# Editing an antibody against a YdhG-like protein

How can an antibody grip a surface that mixes positive charges, aromatic rings and exposed loop backbone? Charges and polar groups need partners to replace the water they lose, while rings need something to rest against. This is the problem posed by a site on a YdhG-like domain-containing protein from Pseudoalteromonas.

Target sequence: MSLKTQANQITLVECLHNVETKREDEAKTLLALFTKVTNEQAVVWGKDIIGFGHYTYKHNSGSSEKWPLTGFSPRKTKLCIYIMPGFEDETIKTLLNQLGKHSLGKSCLYITNLAKVDLTILAQIITRSLNIMQQRYPQL

Starting antibody Fv: VH: QVQLQESGPGLVKPSQTLSLTCSFSGFSFDPGIDDIGWIRQPSGKGLEWLAHIWGDDDKYYNPSLKSRLTISKDTSKNQVSLKITSVTAADTAVYFCARFHEEDLDLNSWGQGTLVTVSS VL: DIQMTQSTSSLSASVGDRVTITCRASQSIDDNLNWYQQKPGKAVKLLIYWADDLASGVPSRFSGSGSGTDYTLTISSLQQEDFATYFCQQHLSSTTTFGQGTKLEIK

Predicted starting complex, target first:
């Protein structure tokens, strides 16, 4: 049995229990946004990843793992938005220039204050990410 | 508990290939969130990043060394490996592997390092 | 490629001193900067991440500040165990780079 982060039975209420008041309001906004854009119910992965949809990927060993298609995590100092294709796509780059204050990791879009971000642009980034993921994993 | 441990040959002759293994435990190595990287430190000098590999198998290399480096993982063994071809005395260093967790950097962990000496 | 410069390679100080170590990035890195402590024979230890967040178990005398290209690590009252080498690291892109290090020695 693996220490792998997996979808689990933890409820959204339990996941949000220890989220600070500022993050709680932002998390509710993101829950509504992601639900509308993905047409998926939120599922908690591991301890604190709020995921929407999933895909299966394979390791070089031949074993398979599941991961959310997209989602977010309300961290202490920032919101982490999971954009699994990463940020090299030209449409995503153009949208990021219009998004507002953010920073980027490998597959995480970081937002410290949701009020400084255009939610319509964020919705378009998530939509583009899903379209790319559907091309990469067509049996979704 | 997160643990990383390097293993390597100790001594390698010039022109040979240096092979290093990082054995890890205590984390799930998630796509787009976790990476394991290799960093080296020659005696009395600074840290030089060599390569890292993500949980989804994306690989990145130091551009100045890229032609000599190969990073790979074996998830069944919880191991990440690095090969450095055509070694010279300039490759003598302590070699570290480290885990970097992208969204919670408090989880970053380094191994204790393994010394590799390139000498005839 | 993003270069990280620690302009001071060695610093001498006494126990109780306030010490400031600086790090400059060749371009803006948007607070994607870590500070590490390295002692001989010991594992490298994370002190500060995202420019100013204190890692778990790190004493409150350590703090980080800065933005854009200019970052600092401050030790408010130096202790005997703080004599070590300190490195900055950027992690903004798919590559990462380290500063050259600043060795903090007993005066």
């Amino acid at each position: 049995m693996s220490l792998k982060t997996q979808a689990n039975q933890i409820t959204l209420v339990e996941c949000l229990h220890n989220v600070e008041t500022k993050r709680e309001d932002e998390a509710k906004t993101l829950l509504a946004l992601f639900t509308k854009v993905t047409n998926e119910q939120a599922v908690v992965w591991g301890k604190d990843i709020i995921g929407f949809g999933h895909y299966t990927y394979k390791h070089n060993s031949g074993s398979s793992e599941k991961w959310p298609l997209t989602g977010f995590s309300p961290r202490k100092t920032k919101l982490c938005i999971y954009i699994m294709p990463g940020f090299e796509d030209e449409t995503i780059k153009t949208l990021l220039n219009q998004l507002g204050k953010h920073s980027l990791g490998k597959s995480c879009l970081y937002i410290t204050n949701l009020a400084k971000v255009d939610l319509t642009i964020l919705a378009q980034i998530i939509t583009r990410s899903l379209n790319i993921m559907q091309q990469r994993y067509p049996q979704l | 508990q997160v643990q990383l441990q390097e293993s390597g040959p100790g001594l390698v002759k010039p022109s040979q290939t240096l092979s290093l293994t990082c054995s890890f435990s205590g984390f799930s190595f998630d796509p787009g969130i976790d990476d394991i990287g290799w960093i080296r430190q020659p005696s009395g000098k600074g840290l030089e990043w060599l390569a890292h590999i993500w949980g989804d198998d994306d690989k990145y290399y130091n551009p100045s060394l890229k032609s000599r480096l190969t990073i790979s993982k074996d998830t069944s063994k919880n191991q990440v490996s690095l090969k450095i071809t055509s070694v010279t005395a300039a490759d003598t260093a302590v070699y570290f592997c480290a885990r970097f967790h992208e969204e919670d950097l408090d989880l970053n962990s380094w191994g204790q390092g393994t010394l590799v000496t390139v000498s005839s | 490629d993003i270069q990280m410069t620690q302009s001071t390679s060695s610093l001498s100080a006494s126990v109780g001193d306030r010490v400031t170590i600086t790090c400059r990035a060749s371009q803006s890195i948007d607070d994607n900067l870590n500070w590490y402590q390295q002692k001989p024979g010991k594992a490298v230890k994370l002190l500060i991440y995202w420019a100013d967040d204190l890692a778990s178990g790190v004493p409150s005398r350590f703090s980080g500040s800065g933005s854009g290209t200019d970052y600092t690590l401050t030790i408010s009252s130096l202790q005997q165990e703080d004599f070590a080498t300190y490195f900055c690291q950027q992690h903004l892109s798919s590559t990462t780079t380290f500063g050259q290090g600043t060795k903090l020695e007993i005066k």

Every structure here, like every gain, loss or tie, is a computed estimate and not a measurement. Binder residues carry H: for the heavy chain or L: for the light chain, and target residues have no prefix. Numbering runs sequentially along each chain, without an antibody scheme.

The starting design is the current lead until a variant outperforms it, and only then are edits carried forward.

## Step 1: H:D30G

What happens when this CDR-H1 aspartate becomes glycine? H:D30G underperforms the current lead in silico. H:Asp30 hydrogen-bonds to Thr5 and rests against Trp67, whereas glycine only grazes the ring. The pose shifts, breaking the backbone hydrogen bond from H:Ser28 to Lys4 and the salt bridge from H:Glu103 to Arg75. The aspartate probably helps position the whole binder.

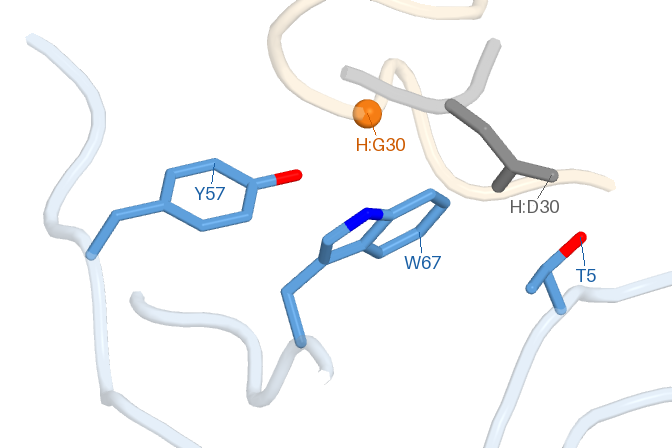
H:D30G near Thr5, Tyr57 and Trp67, with the old side chain gray, the new residue orange and target residues blue. These views use one predicted model apiece and draw its polar contacts as dashes; the text goes by what most predictions agree on, which may be fewer bonds.

## Step 2: H:F27K

How does lysine fare in place of a CDR-H1 phenylalanine? In silico, H:F27K underperforms by a wide margin. H:Phe27 only brushes Leu3, yet the variant cannot be placed reliably on the target. So faint a contact explains little; the ring may instead support the loop's own fold.

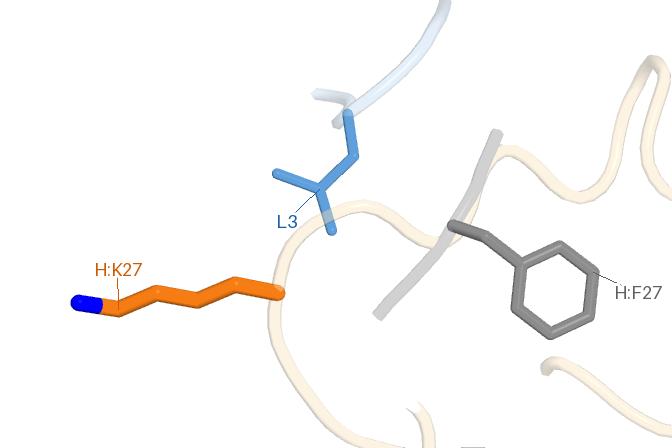
H:F27K near Leu3, with the variant overlaid on the earlier pose.

## Step 3: H:D57T + H:D58I

What follows from neutralizing two CDR-H2 acids? H:D57T + H:D58I greatly underperforms in silico. In the current lead, H:Asp57 hydrogen-bonds to Asn60, and H:Asp58 lies against Lys106 in a salt bridge. The variant has no dependable pose. Losing a charge partner for Lys106 is a plausible cause, but neither edit is tested alone.

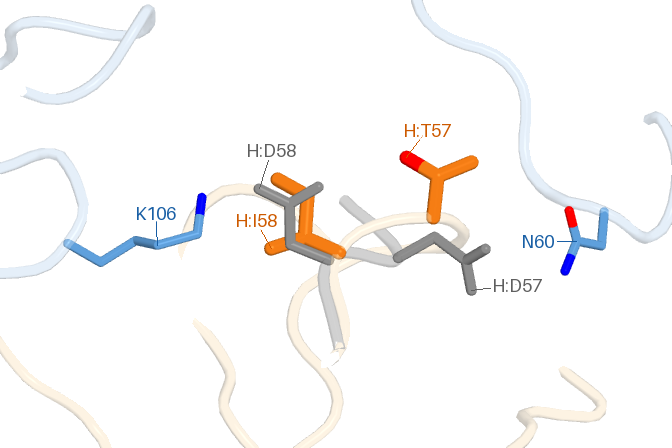
H:D57T + H:D58I near Asn60 and Lys106, overlaid on the earlier pose.

## Step 4: L:N32Q + L:S93G

What do a longer amide in CDR-L1 and a glycine in CDR-L3 do? L:N32Q + L:S93G outperforms in silico and becomes the current lead. Neither old residue has a lasting target contact. Now L:Gln32 hydrogen-bonds to the Leu104 backbone, and the backbone of L:Gly93 pairs with those of Leu104 and Lys106. Neighboring L:Ser94 also settles against Lys106. Glutamine's reach and glycine's flexibility may both suit this target loop, though their contributions cannot be separated.

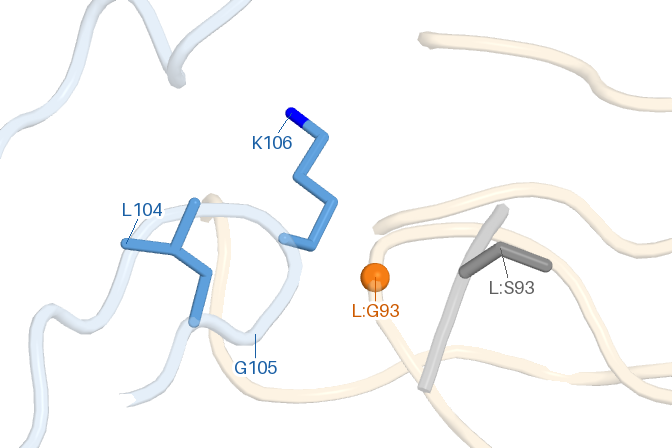
L:S93G beside Leu104, Gly105 and Lys106.

## Step 5: H:P31E + L:D30F

How does the design respond to an acid in CDR-H1 and a ring in CDR-L1? H:P31E + L:D30F underperforms heavily in silico. H:Pro31 sits against Tyr57 and Trp67, and L:Asp30 against Ser103; with both replaced, no trustworthy pose emerges. Proline's rigid, nonpolar ring probably suits the aromatic patch better than a flexible acid, but either edit could be responsible.

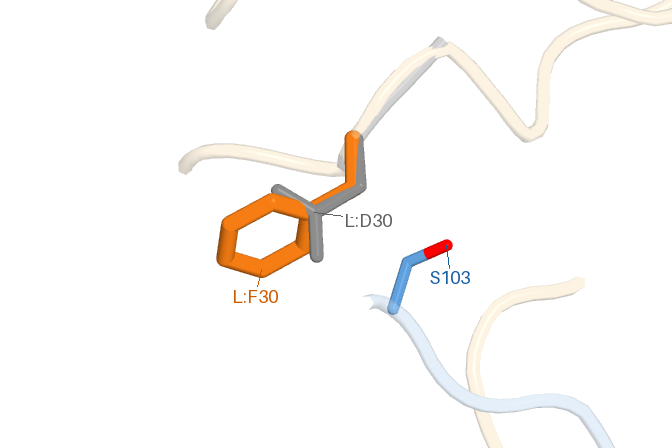
L:D30F near Ser103, overlaid on the earlier pose.

## Step 6: H:D30E

Does lengthening this acid by one carbon matter? H:D30E underperforms the current lead in silico. Glutamate keeps the Thr5 hydrogen bond and Trp67 contact, and also presses against Thr5 and bonds to its backbone. Elsewhere, H:Tyr60 meets Lys106. However, H:Ser28 loses its own bond to Thr5, suggesting that the longer acid gains at its neighbor's expense.

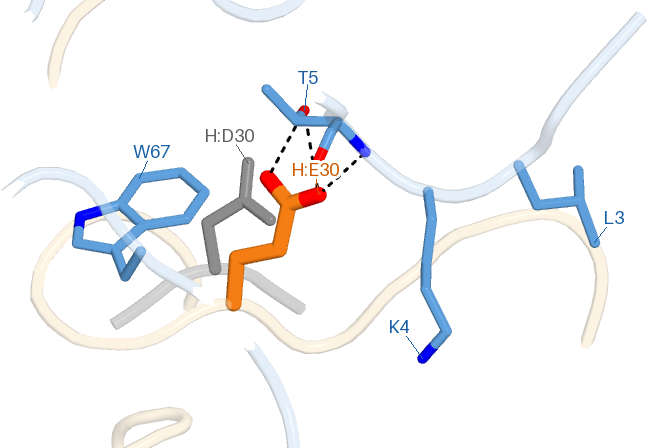
H:D30E with Leu3, Lys4, Thr5 and Trp67.

## Step 7: H:L105Q

What comes of making a CDR-H3 leucine polar? H:L105Q outperforms in silico and joins the two light-chain edits in the current lead. Neither leucine nor glutamine holds a steady contact with the target, so contacts do not explain the gain. An effect on the loop's shape or solvation is possible.

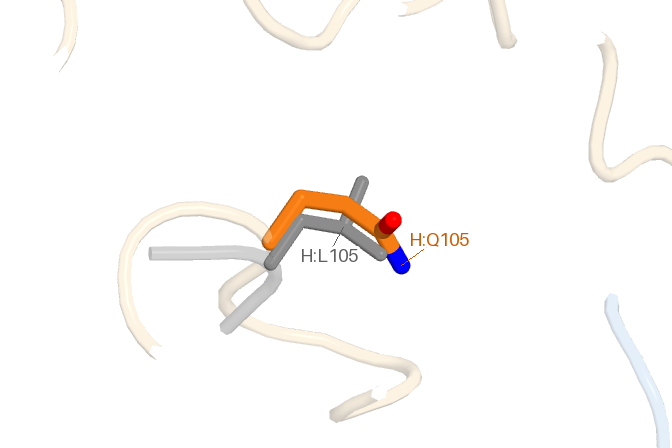
H:L105Q, with no target residue close enough to draw.

## Step 8: H:S28V + H:G32N

What if two small CDR-H1 residues grow? In silico, H:S28V + H:G32N underperforms severely. H:Ser28 hydrogen-bonds to Lys4 and Thr5, whereas valine, in a shifted pose, lies against Tyr57, His59 and Glu65. H:Gly32 only skims the target, while asparagine touches Met84 and bonds to Tyr55 and Ser107.

L:Asp53 gains a salt bridge to Arg75, but the hydrogen bonds from H:Asp30 to Thr5 and from H:Glu102 to Tyr110 disappear. The new contacts apparently cannot make up for the old arrangement.

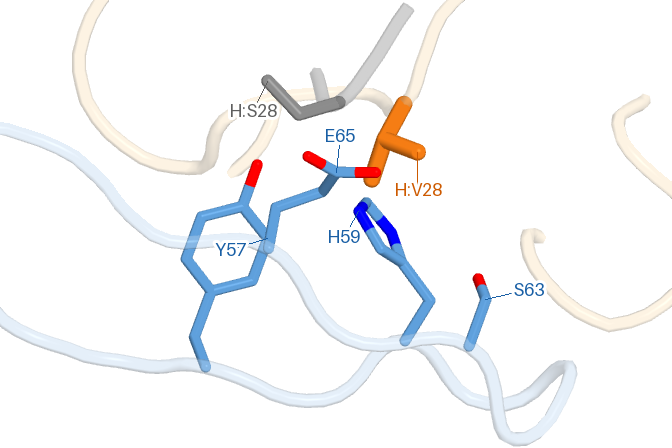
H:S28V near Tyr57, His59, Ser63 and Glu65, with the old binder overlaid on the new pose.

## Step 9: H:D30E

How does the longer acid fare with H:Gln105 present? H:D30E again underperforms in silico. Glutamate retains the aspartate's partners and adds contact with Lys4 and a bond to the Thr5 backbone, while H:Glu103 reaches Cys108. Once more H:Ser28 loses Thr5, and H:Ile33 also leaves Tyr82. The repeat supports the idea that glutamate disturbs its neighbors.

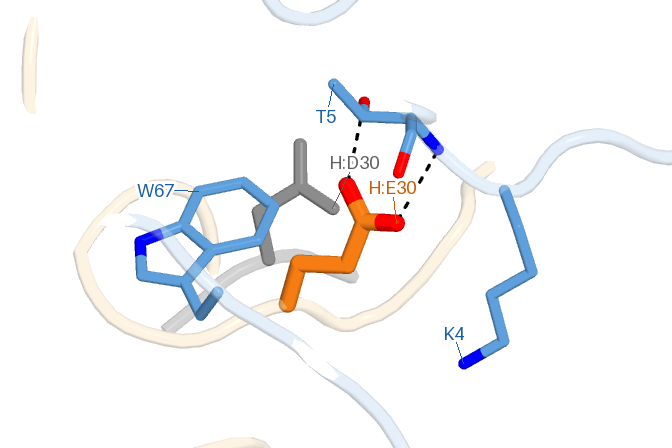
H:D30E with Lys4, Thr5 and Trp67.

## Step 10: H:G55L

What does a hydrophobic side chain do at this CDR-H2 glycine? H:G55L underperforms by a large margin in silico. Leucine rests on Tyr57, which glycine hardly reaches, and H:Asp30 gains a salt bridge to Lys4. Yet H:Thr75 leaves His59, H:Ser28 loses its backbone bond to Lys4, and H:Glu102 loses a bond to Tyr110. The added bulk may push other contacts out of alignment.

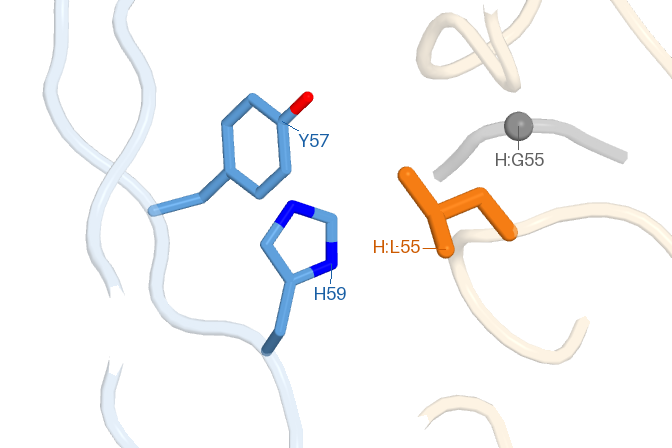
H:G55L beside Tyr57 and His59.

## Step 11: H:F100W

Does a larger ring in CDR-H3 make a difference? In silico, H:F100W greatly underperforms the current lead. Neither ring steadily touches the target, but H:Glu102 loses its bond to the Lys106 backbone, L:Gly93 its bond to Leu104, and L:Asp30 its contact with Ser103. Tryptophan may alter packing within the antibody, displacing the loops that hold this stretch.

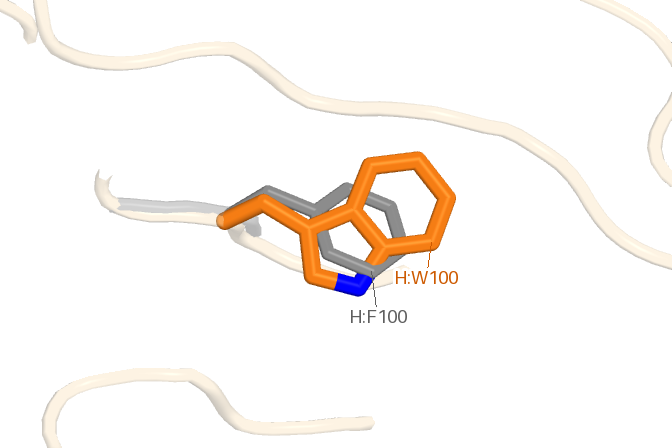
H:F100W, with no target residue close enough to draw.

## Step 12: L:S94P

What is the effect of a proline in CDR-L3? L:S94P roughly ties with the current lead in silico and is not kept. Proline lies against Lys106 as serine does, although L:Gly93 loses its backbone bond to that residue. That bond may be dispensable, or proline's rigidity may offset the loss.

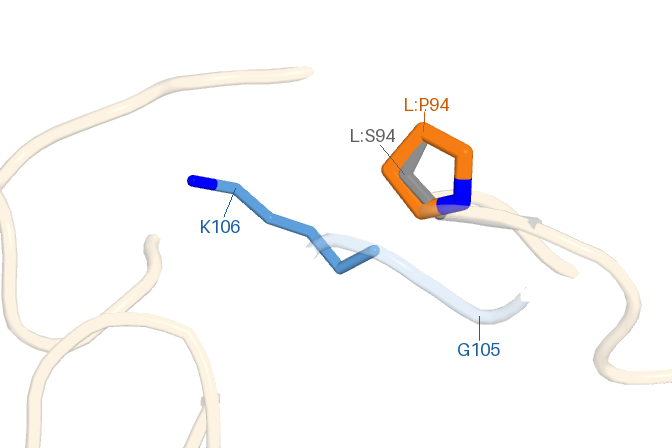
L:S94P beside Gly105 and Lys106.

## Step 13: H:D30E + H:G32N

How do these CDR-H1 edits behave together? H:D30E + H:G32N underperforms in silico. Glutamate again adds a bond to the Thr5 backbone. Asparagine turns glycine's faint contacts into packing against Met84 and Ser107, with a hydrogen bond to the latter. Meanwhile, H:Ser28 loses its bonds to both Lys4 and Thr5. The outcome resembles that of H:D30E alone, so asparagine offers no evident rescue.

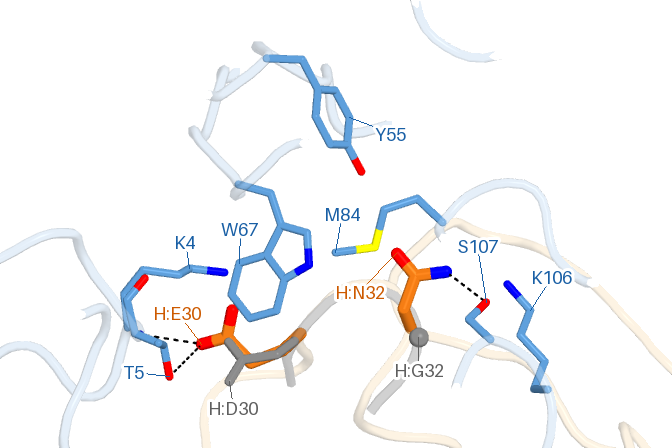
H:D30E + H:G32N among target residues including Thr5, Trp67, Met84 and Ser107.

## Step 14: H:G55H

What about a polar ring in place of H:Gly55? H:G55H underperforms sharply in silico. Histidine meets both Tyr57 and His59, but backbone bonds from H:Ser28 to Lys4 and from L:Gly93 to Lys106 break. Since leucine also fares badly, this position probably needs glycine's small size or backbone freedom.

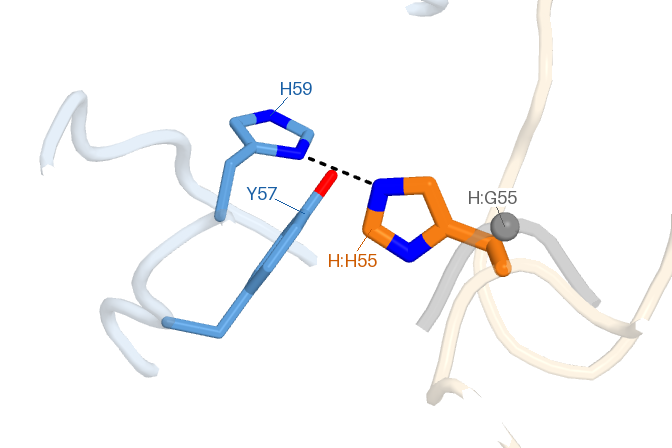
H:G55H beside Tyr57 and His59.

## Step 15: H:D30E + H:G55L

What results from pairing the longer acid with the CDR-H2 leucine? H:D30E + H:G55L underperforms heavily in silico. Glutamate adds its usual bond to the Thr5 backbone, and leucine leans on Tyr57 and His59, while H:Ser28 loses its bonds to Lys4 and Thr5. Each edit loses alone, and neither appears to compensate for the other.

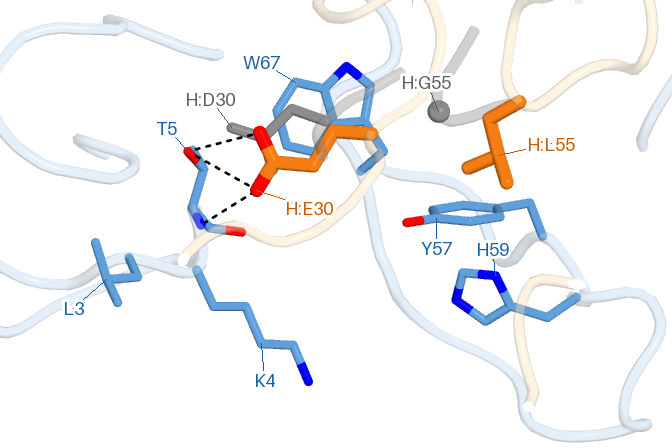
H:D30E + H:G55L with target residues including Lys4, Thr5, Tyr57, His59 and Trp67.

## Step 16: H:D30E + H:N108D

What if the longer acid comes with a new CDR-H3 charge? In silico, H:D30E + H:N108D underperforms by a wide margin. Glutamate engages Thr5 and Trp67, and H:Ser28 again loses its Thr5 bond. Neither H:Asn108 nor its replacement keeps a target contact. The drop exceeds that of H:D30E alone, suggesting an added cost from H:N108D that the contacts leave unexplained.

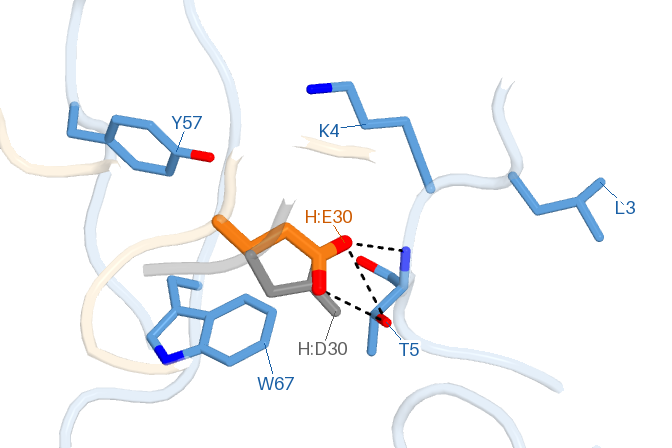
H:D30E with Leu3, Lys4, Thr5, Tyr57 and Trp67.

## The best design

The overall best carries L:N32Q + L:S93G + H:L105Q. It far outperforms the start in silico, and its interface is predicted with moderate confidence.

Final sequence: VH: QVQLQESGPGLVKPSQTLSLTCSFSGFSFDPGIDDIGWIRQPSGKGLEWLAHIWGDDDKYYNPSLKSRLTISKDTSKNQVSLKITSVTAADTAVYFCARFHEEDQDLNSWGQGTLVTVSS VL: DIQMTQSTSSLSASVGDRVTITCRASQSIDDQLNWYQQKPGKAVKLLIYWADDLASGVPSRFSGSGSGTDYTLTISSLQQEDFATYFCQQHLGSTTTFGQGTKLEIK

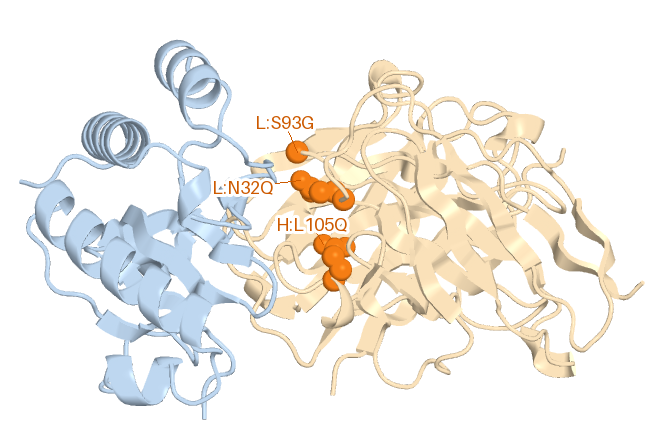
The final complex, with the target pale blue, the binder pale orange and side chains that differ from the start as orange spheres.

## What this target wants

The predictions favor acids facing the target's positive charges: H:Asp56 and H:Asp58 at Lys106, which is also flanked by H:Trp54 and H:Tyr60, and H:Glu103 at Arg75. They also favor hydrogen-bond partners for the backbone of Leu104 and Lys106. These come from L:Gln32 together with L:Gly93, and from H:Glu102, which also holds Tyr110.

In CDR-H1, short polar side chains at H:Ser28 and H:Asp30 share Thr5, while nonpolar H:Pro31 and H:Ile33 cover Tyr57, Trp67 and Tyr82. Among positions with little or no target contact, the predictions prefer polar H:Gln105, phenylalanine at H:27 and H:100, and probably neutral H:Asn108.

They argue against lengthening or removing the H:Asp30 side chain, neutralizing H:Asp57 and H:Asp58 together, or adding bulk at H:Gly55. On this surface, a new local contact often comes at the expense of hydrogen bonds elsewhere.